Client: The target is a putative F420-dependent enzyme from the Terrabacteria group, possibly just one domain of it: MHHQAPLTETEMTFVRHQRVARLATSDAQGTPHAIPVCYAFDGQRFYTPLDEKPKSVSPTRLQRVRNIQARPEVALLIDQYEDDWSHLGYVQVHCHAELIDPGHEAHAHALKLLRVRYVQYRAMLLEQQPVIMLTPTRISAWGPALNNQSKGE
The starting design is a 79-residue minibinder: NGIIIPFKNMTEKEQKALTRYLFNILDGQGKISPETDVEEIVVEILDLMEDANIEAEPKEYTLIYDTTKSLKKEWVASQ

A model of the two together, with the target as the first chain:
Amino acid sequence: MHHQAPLTETEMTFVRHQRVARLATSDAQGTPHAIPVCYAFDGQRFYTPLDEKPKSVSPTRLQRVRNIQARPEVALLIDQYEDDWSHLGYVQVHCHAELIDPGHEAHAHALKLLRVRYVQYRAMLLEQQPVIMLTPTRISAWGPALNNQSKGE
Amino acid sequence: NGIIIPFKNMTEKEQKALTRYLFNILDGQGKISPETDVEEIVVEILDLMEDANIEAEPKEYTLIYDTTKSLKKEWVASQ
């Protein structure tokens, strides 16, 4: 299924139930880059932080940061795999990516959401780092897992 | 309304009591259901704290989250 934003209720339930996404970016030459990320979703936008695994380097930017600055059209892939294939599903969210600085009105909101979802972020100093804000534009979704969602926890 | 009330200055008993109080406010507003994720409830509790100028720091989110999870479990059992 392919459609313009926003996500459907079924898709929102699916993405809120998962714990890891894959963020796909490309550099100025179109070379792909994909990494696992933690994320939060507020019904409108996704947020993922810049990890504090610093390369402590003068190239001050992670590859995904440089890619977003060059090409802000990105994809966020959220999926469920189980050996019982009646439980398979994915939601791929095409997004416009923006690096938001601490002064941005959504920055504190993003950190609050991320820290509610991931205990590990509660102990990290993230307030002085940008956050990646992802605004959905188009959605591709598939799988029986989207029909079997149950919110229980 | 510039007075900030630091959540960390409350005792653990007071912190749990405030969390329960705010949970009950959300319940009275119809915002608690079996389908409402604990994460959604915690975000609402943090928003209510912010509106009341109660400042919760990130490391206090664990107590709020754990208390809310227990409260939702009690709530589900009581329906």
How does it sit?

Consultant: All structures and binding changes here are computed, with nothing measured at the bench. The binder lays its second and third helices against a positively charged surface. On the second, Glu39 forms salt bridges with target Arg19 and Arg117, Glu40 with Arg16, and Asp47 and Glu50 with Lys112. Binder Val42, Val43 and Leu46 cover the target's Lys112, Leu113 and Val116. From the third helix, Pro58, Tyr61, Thr62 and Tyr65 meet a patch that includes target Arg115, Val116 and Arg122.

Client: With that as the reference, what happens when the binder gets Glu35Asp, Asp37Phe and Lys59Ser?

Consultant: This mutant is far less likely to bind, by the model, and has no reliable placement on the target. Loop residues Glu35 and Asp37 make no lasting target contact in the reference, and Lys59 only grazes target Arg122, so the contacts don't explain the loss.

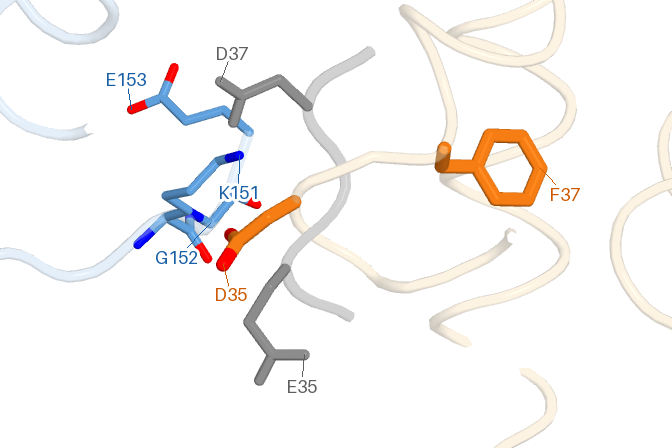
Glu35Asp and Asp37Phe overlaid on the reference pose near target Lys151, Gly152 and Glu153, with old side chains gray, new ones orange and target residues blue. Only one of the repeated predictions is pictured each time, with dashes for its possible hydrogen bonds; the discussion ignores those that don't recur across predictions.

Client: What about Pro58Ala, Lys59Ile and Tyr65Asn?

Consultant: They are predicted to diminish binding sharply. Ala58 still rests against target Arg115 and Arg122, and Ile59 is as peripheral as the lysine. But Asn65 only skims target Val116, where the tyrosine packs. Losing that nonpolar cover may be the cost, though the other mutations could contribute.

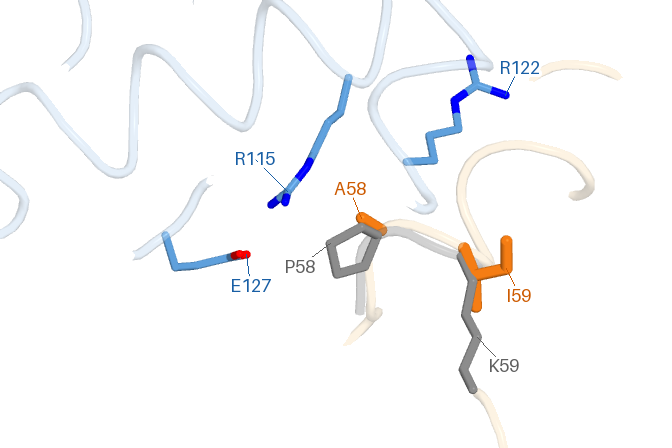
Pro58Ala and Lys59Ile with target Arg115, Arg122 and Glu127.

Client: And Asp37Phe with Glu40Asp?

Consultant: The pair is predicted to boost binding and becomes the reference. Unlike the aspartate, Phe37 nestles against target Arg16, His17, Lys151 and Gly152, while Asp40 keeps the salt bridge to Arg16. Binder Glu39 now pairs with Arg16 too, Glu35 meets target Lys151, and Lys72 hydrogen-bonds to the Gly152 backbone. The ring plausibly adds buried surface, but the two mutations share the credit.

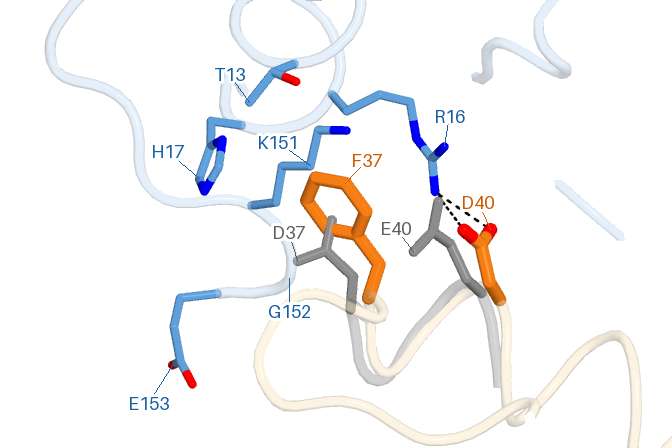
Asp37Phe and Glu40Asp with target Arg16, His17, Lys151 and Gly152.

Client: How do Asp40Ala and Leu46Ala fare?

Consultant: Binding becomes much less likely, by the model, with no trustworthy pose. Alanine cannot replace Asp40's salt bridge to target Arg16, and offers little of the surface that Leu46 lays against target Lys112. Either loss could matter.

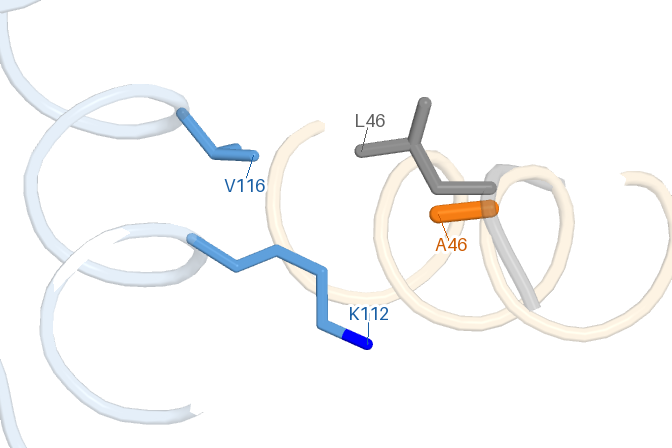
Leu46Ala overlaid on the reference pose, with target Lys112 and Val116.

Client: What if those positions get Asp40Tyr and Leu46Phe?

Consultant: A steep drop in binding is predicted, again without a dependable pose. Tyrosine lacks the charge to pair with target Arg16, and phenylalanine may fit poorly beside Lys112. Adding bulk here does not make up for what is removed.

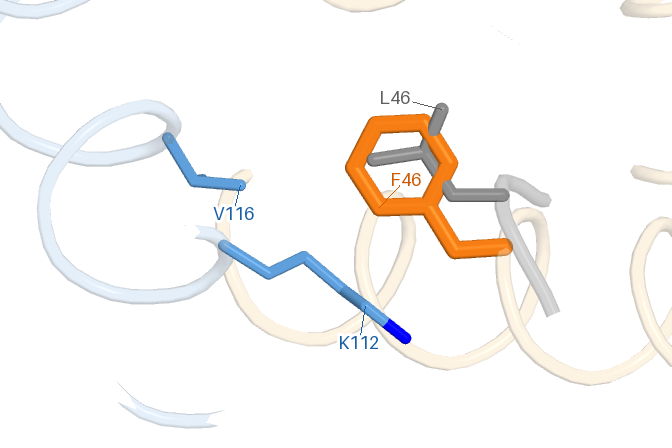
Leu46Phe with target Lys112 and Val116.

Client: What do Thr36Met, Asp47Gln and Tyr65Arg do?

Consultant: By the model, they make the binder far less likely to bind. Met36 loses threonine's faint touch on target Gly152, and Gln47 gives up the salt bridge to Lys112, although binder Glu50 picks one up. Arg65 trades packing on target Val116 for a hydrogen bond to its backbone, and brings positive charge close to Arg122. Weaker attraction and added repulsion probably both hurt.

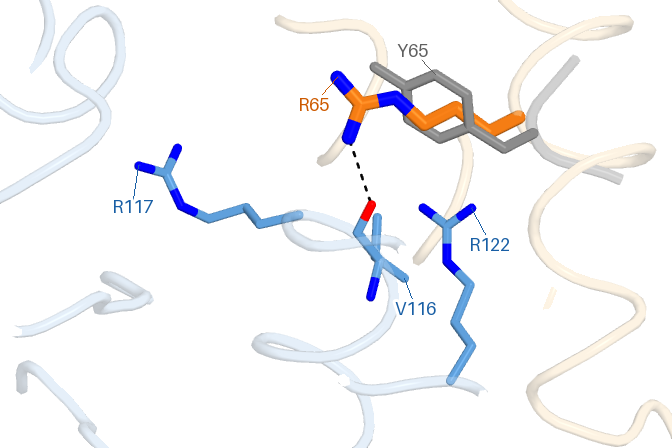
Tyr65Arg with target Val116, Arg117 and Arg122.

Client: Suppose we take Asp40Thr, Leu46Asn and Lys72Glu.

Consultant: These are predicted to diminish binding greatly, leaving the pose unresolved. Thr40 has no charge for target Arg16, Asn46 puts a polar amide beside the hydrocarbon stem of Lys112, and Glu72 cannot donate lysine's hydrogen bond to the Gly152 backbone. The effects can't be separated.

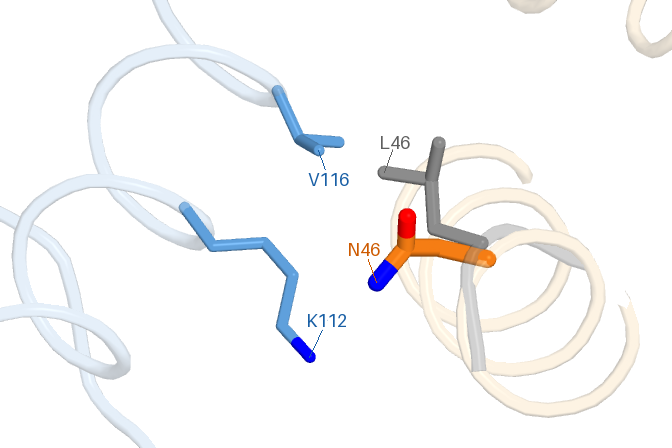
Leu46Asn overlaid on the reference pose, with target Lys112 and Val116.

Client: How about Phe37Ser, Glu39Gln and Tyr61Leu?

Consultant: That mutant is much less likely to bind, by the model. Ser37 leaves target Arg16 and His17, touching Gly152 and Glu153. Gln39 hydrogen-bonds to Arg117 but forms no salt bridges, and Leu61 no longer packs against Val116. Binder Asp40 and Lys72 also lose their partners. New contacts from binder Val38 and Lys69 to target Glu153 apparently don't compensate.

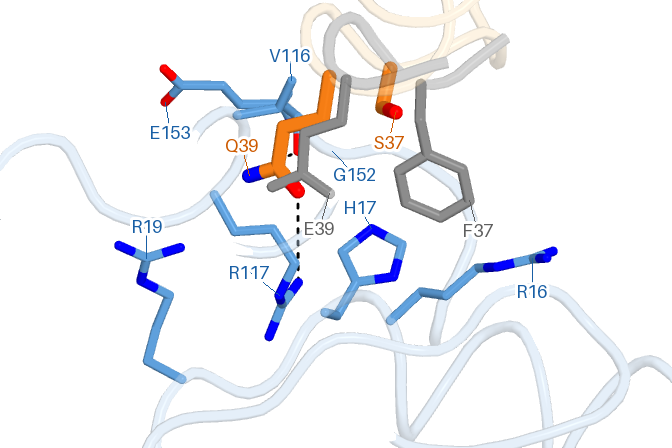
Glu39Gln and Phe37Ser with target Arg16, His17, Arg117 and Glu153.

Client: And Glu35Asp, Val43Ile and Glu60Asp?

Consultant: This combination is more likely to bind, by the model, and is carried forward as the reference. Where Val43 packs against target Val116, Ile43 also reaches Lys112 and Leu113. Asp35 keeps the contact with target Lys151 and the backbone hydrogen bond to Gly152, and position 60 stays off the interface. Isoleucine's extra carbon, filling out a nonpolar patch, is the likeliest explanation, though it isn't isolated.

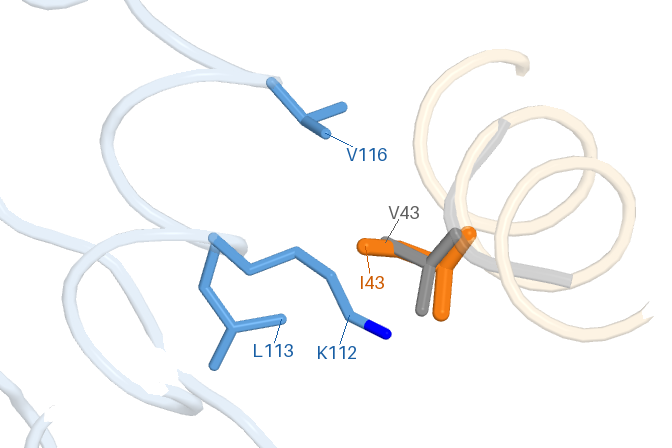
Val43Ile with target Lys112, Leu113 and Val116.

Client: What comes of Glu50Ile, Thr62Asn and Tyr65His?

Consultant: Predicted binding falls a long way. Ile50 drops a marginal contact with target Lys112, and binder Ile43 slips off that lysine too. Asn62 preserves the hydrogen bond to target Arg122, but His65 only brushes Val116. A smaller, more polar ring may cover that valine too poorly.

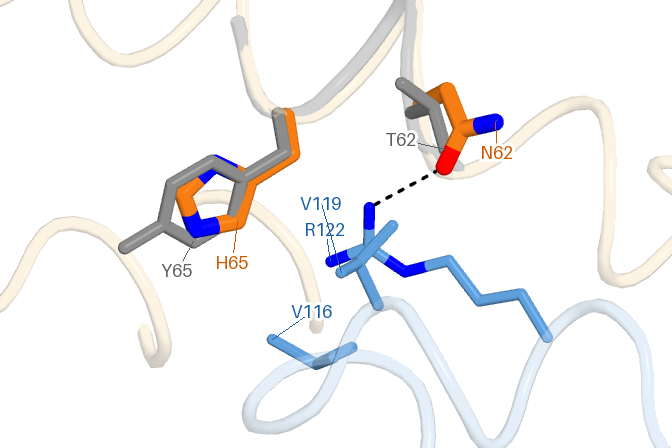
Thr62Asn and Tyr65His with target Val116, Val119 and Arg122.

Client: What about Asp35Glu, Glu39Gln and Glu50Ile?

Consultant: The model makes binding far less likely. Glu35 keeps the aspartate's contacts, and Ile50 again sheds only a light touch on target Lys112. Gln39 replaces two salt bridges with hydrogen bonds to Arg117 and the Arg16 backbone, and stops packing against Val116. Since glutamine is nearly glutamate's shape, the missing charge is a natural suspect.

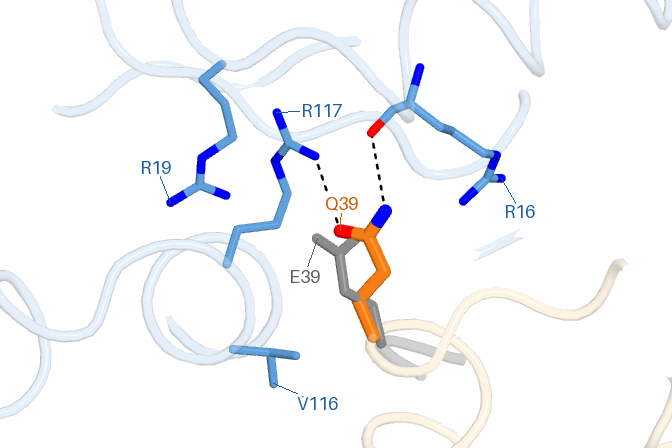
Glu39Gln with target Arg16, Arg19, Val116 and Arg117.

Client: And with Glu39Asp, Leu46Tyr and Thr62Ala?

Consultant: A large loss of binding is predicted, and no convincing pose emerges. Asp39 keeps the charge but may be too short to span target Arg16 and Arg117. Tyr46 changes the shape presented to Lys112, and Ala62 cannot make threonine's hydrogen bond to Arg122. Any of these could be responsible.

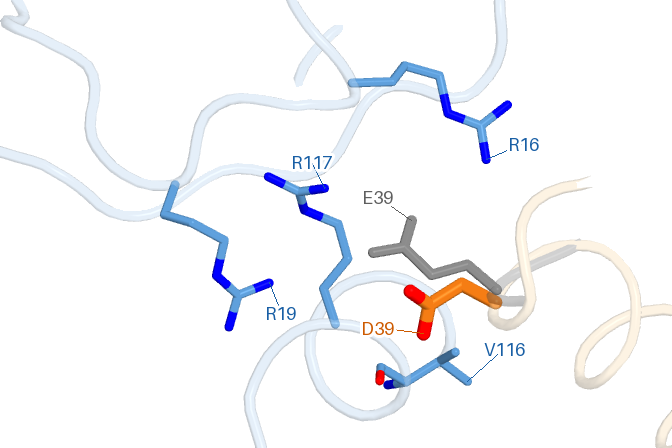
Glu39Asp overlaid on the reference pose, with target Arg16, Arg19, Val116 and Arg117.

Client: How do Glu44Asp, Leu48Met and Ala56Val compare?

Consultant: They are predicted to boost binding, so this mutant is the new reference. None of the three positions holds a contact with the target before or after, which leaves the gain unexplained by the interface. They might subtly adjust the second helix and the loop after it, but that is conjecture.

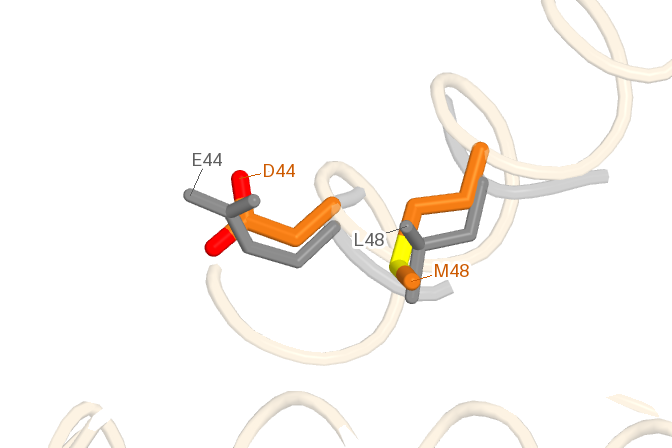
Glu44Asp and Leu48Met, with no target residue near enough to be drawn.

Client: What do Ile43Val and Leu46Trp do?

Consultant: Together they leave the binder much less likely to bind, by the model. Trp46 still lies against target Lys112, but Val43 only skims the three residues that isoleucine packs against, and binder Tyr61 loses Lys112. The bulky ring may prop the surfaces apart just as position 43 gets shorter.

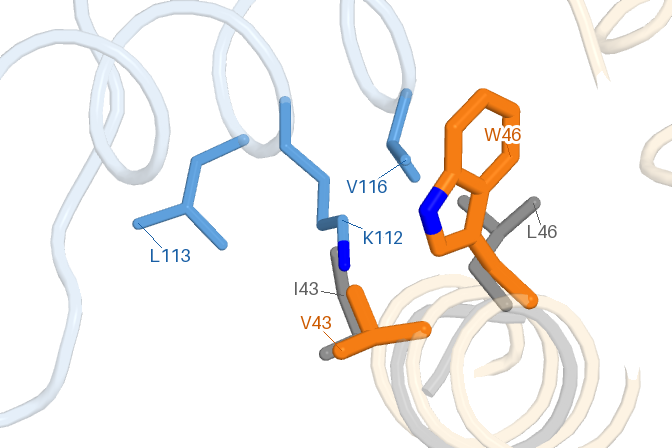
Ile43Val and Leu46Trp with target Lys112, Leu113 and Val116.

Client: And Asp35Glu, Phe37Leu and Ile43Val?

Consultant: These are predicted to diminish binding, though less severely. Glu35 loses its packing on target Lys151 and its backbone hydrogen bond to Gly152. Leu37 keeps His17 and Gly152 but misses Arg16, Val43 misses Lys112, and binder Glu39 comes off Val116. Several modest losses seem to add up.

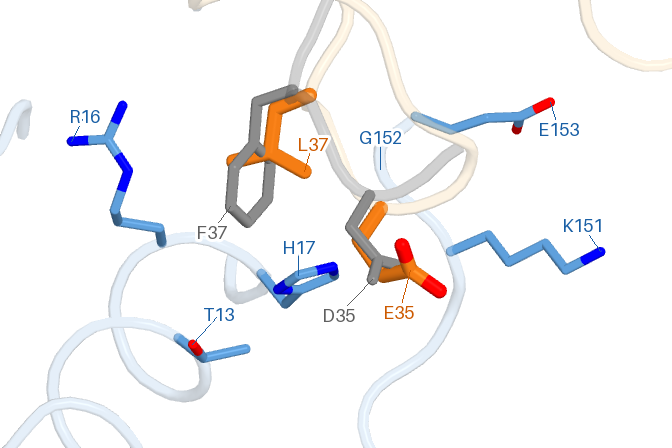
Phe37Leu and Asp35Glu with target Arg16, His17, Lys151 and Gly152.

Client: What about Phe37Leu with Glu39Tyr?

Consultant: By the model, this mutant is far less likely to bind. Leu37 retains phenylalanine's partners here. Tyr39 still packs against target Val116 and Arg117 and hydrogen-bonds to Arg19, but both salt bridges go. Binder Asp35 also leaves target Lys151, and Tyr65 leaves Val116. This again suggests that packing and hydrogen bonds at position 39 are poor substitutes for glutamate's salt bridges.

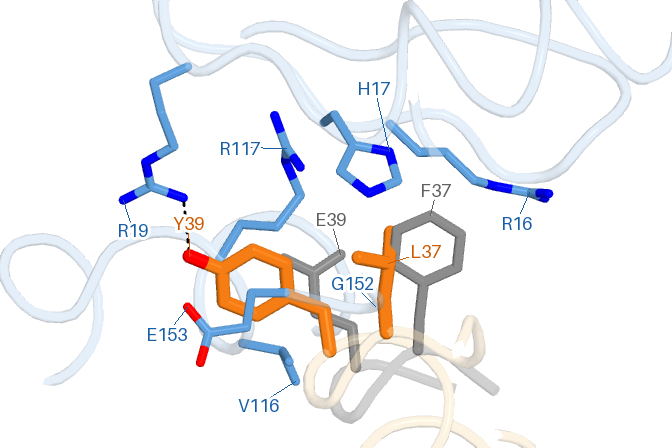
Glu39Tyr and Phe37Leu with target Arg16, His17, Arg19 and Arg117.

Client: Which design is best overall?

Consultant: The one carrying Glu35Asp, Asp37Phe, Glu40Asp, Val43Ile, Glu44Asp, Leu48Met, Ala56Val and Glu60Asp. It is far more likely to bind than the start, by the model, with a confidently predicted interface. Two of those mutations also appear in the poorly scoring first mutant, which casts suspicion on Lys59Ser, although the backgrounds differ.

The sequence is: NGIIIPFKNMTEKEQKALTRYLFNILDGQGKISPDTFVEDIVIDILDMMEDANIEVEPKDYTLIYDTTKSLKKEWVASQ

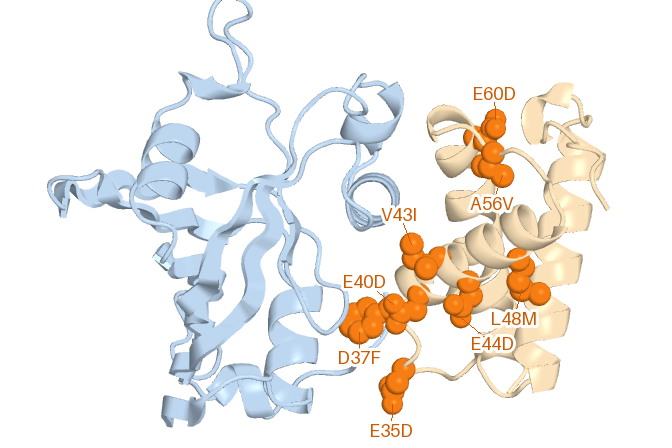
The whole final complex, with the target pale blue, the binder pale orange and side chains that differ from the start as orange spheres.

Client: So what does this target want from a binder?

Consultant: The predictions favor acidic side chains around a snug nonpolar centre, with the caveat that every mutation comes in company. The binder's Glu39 pairs with target Arg16 and Arg117, Asp40 with Arg16, and Asp47 with Lys112. Medium-sized aliphatic residues, Val42, Ile43 and Leu46, cover the target's Lys112, Leu113 and Val116.

At one edge, the favored binder has aromatic Phe37 against target Arg16 and His17, with Asp35 beside Lys151 and Gly152. At the other, Pro58 and Tyr61 pack against target Arg115 and Arg122, Thr62 hydrogen-bonds to Arg122, and both Tyr61 and Tyr65 cover Val116.

The predictions argue against neutralizing binder positions 39, 40 or 47, shrinking the side chains at 37, 43, 61 or 65, swapping Leu46 for something small, polar or aromatic, and placing positive charge beside target Arg122.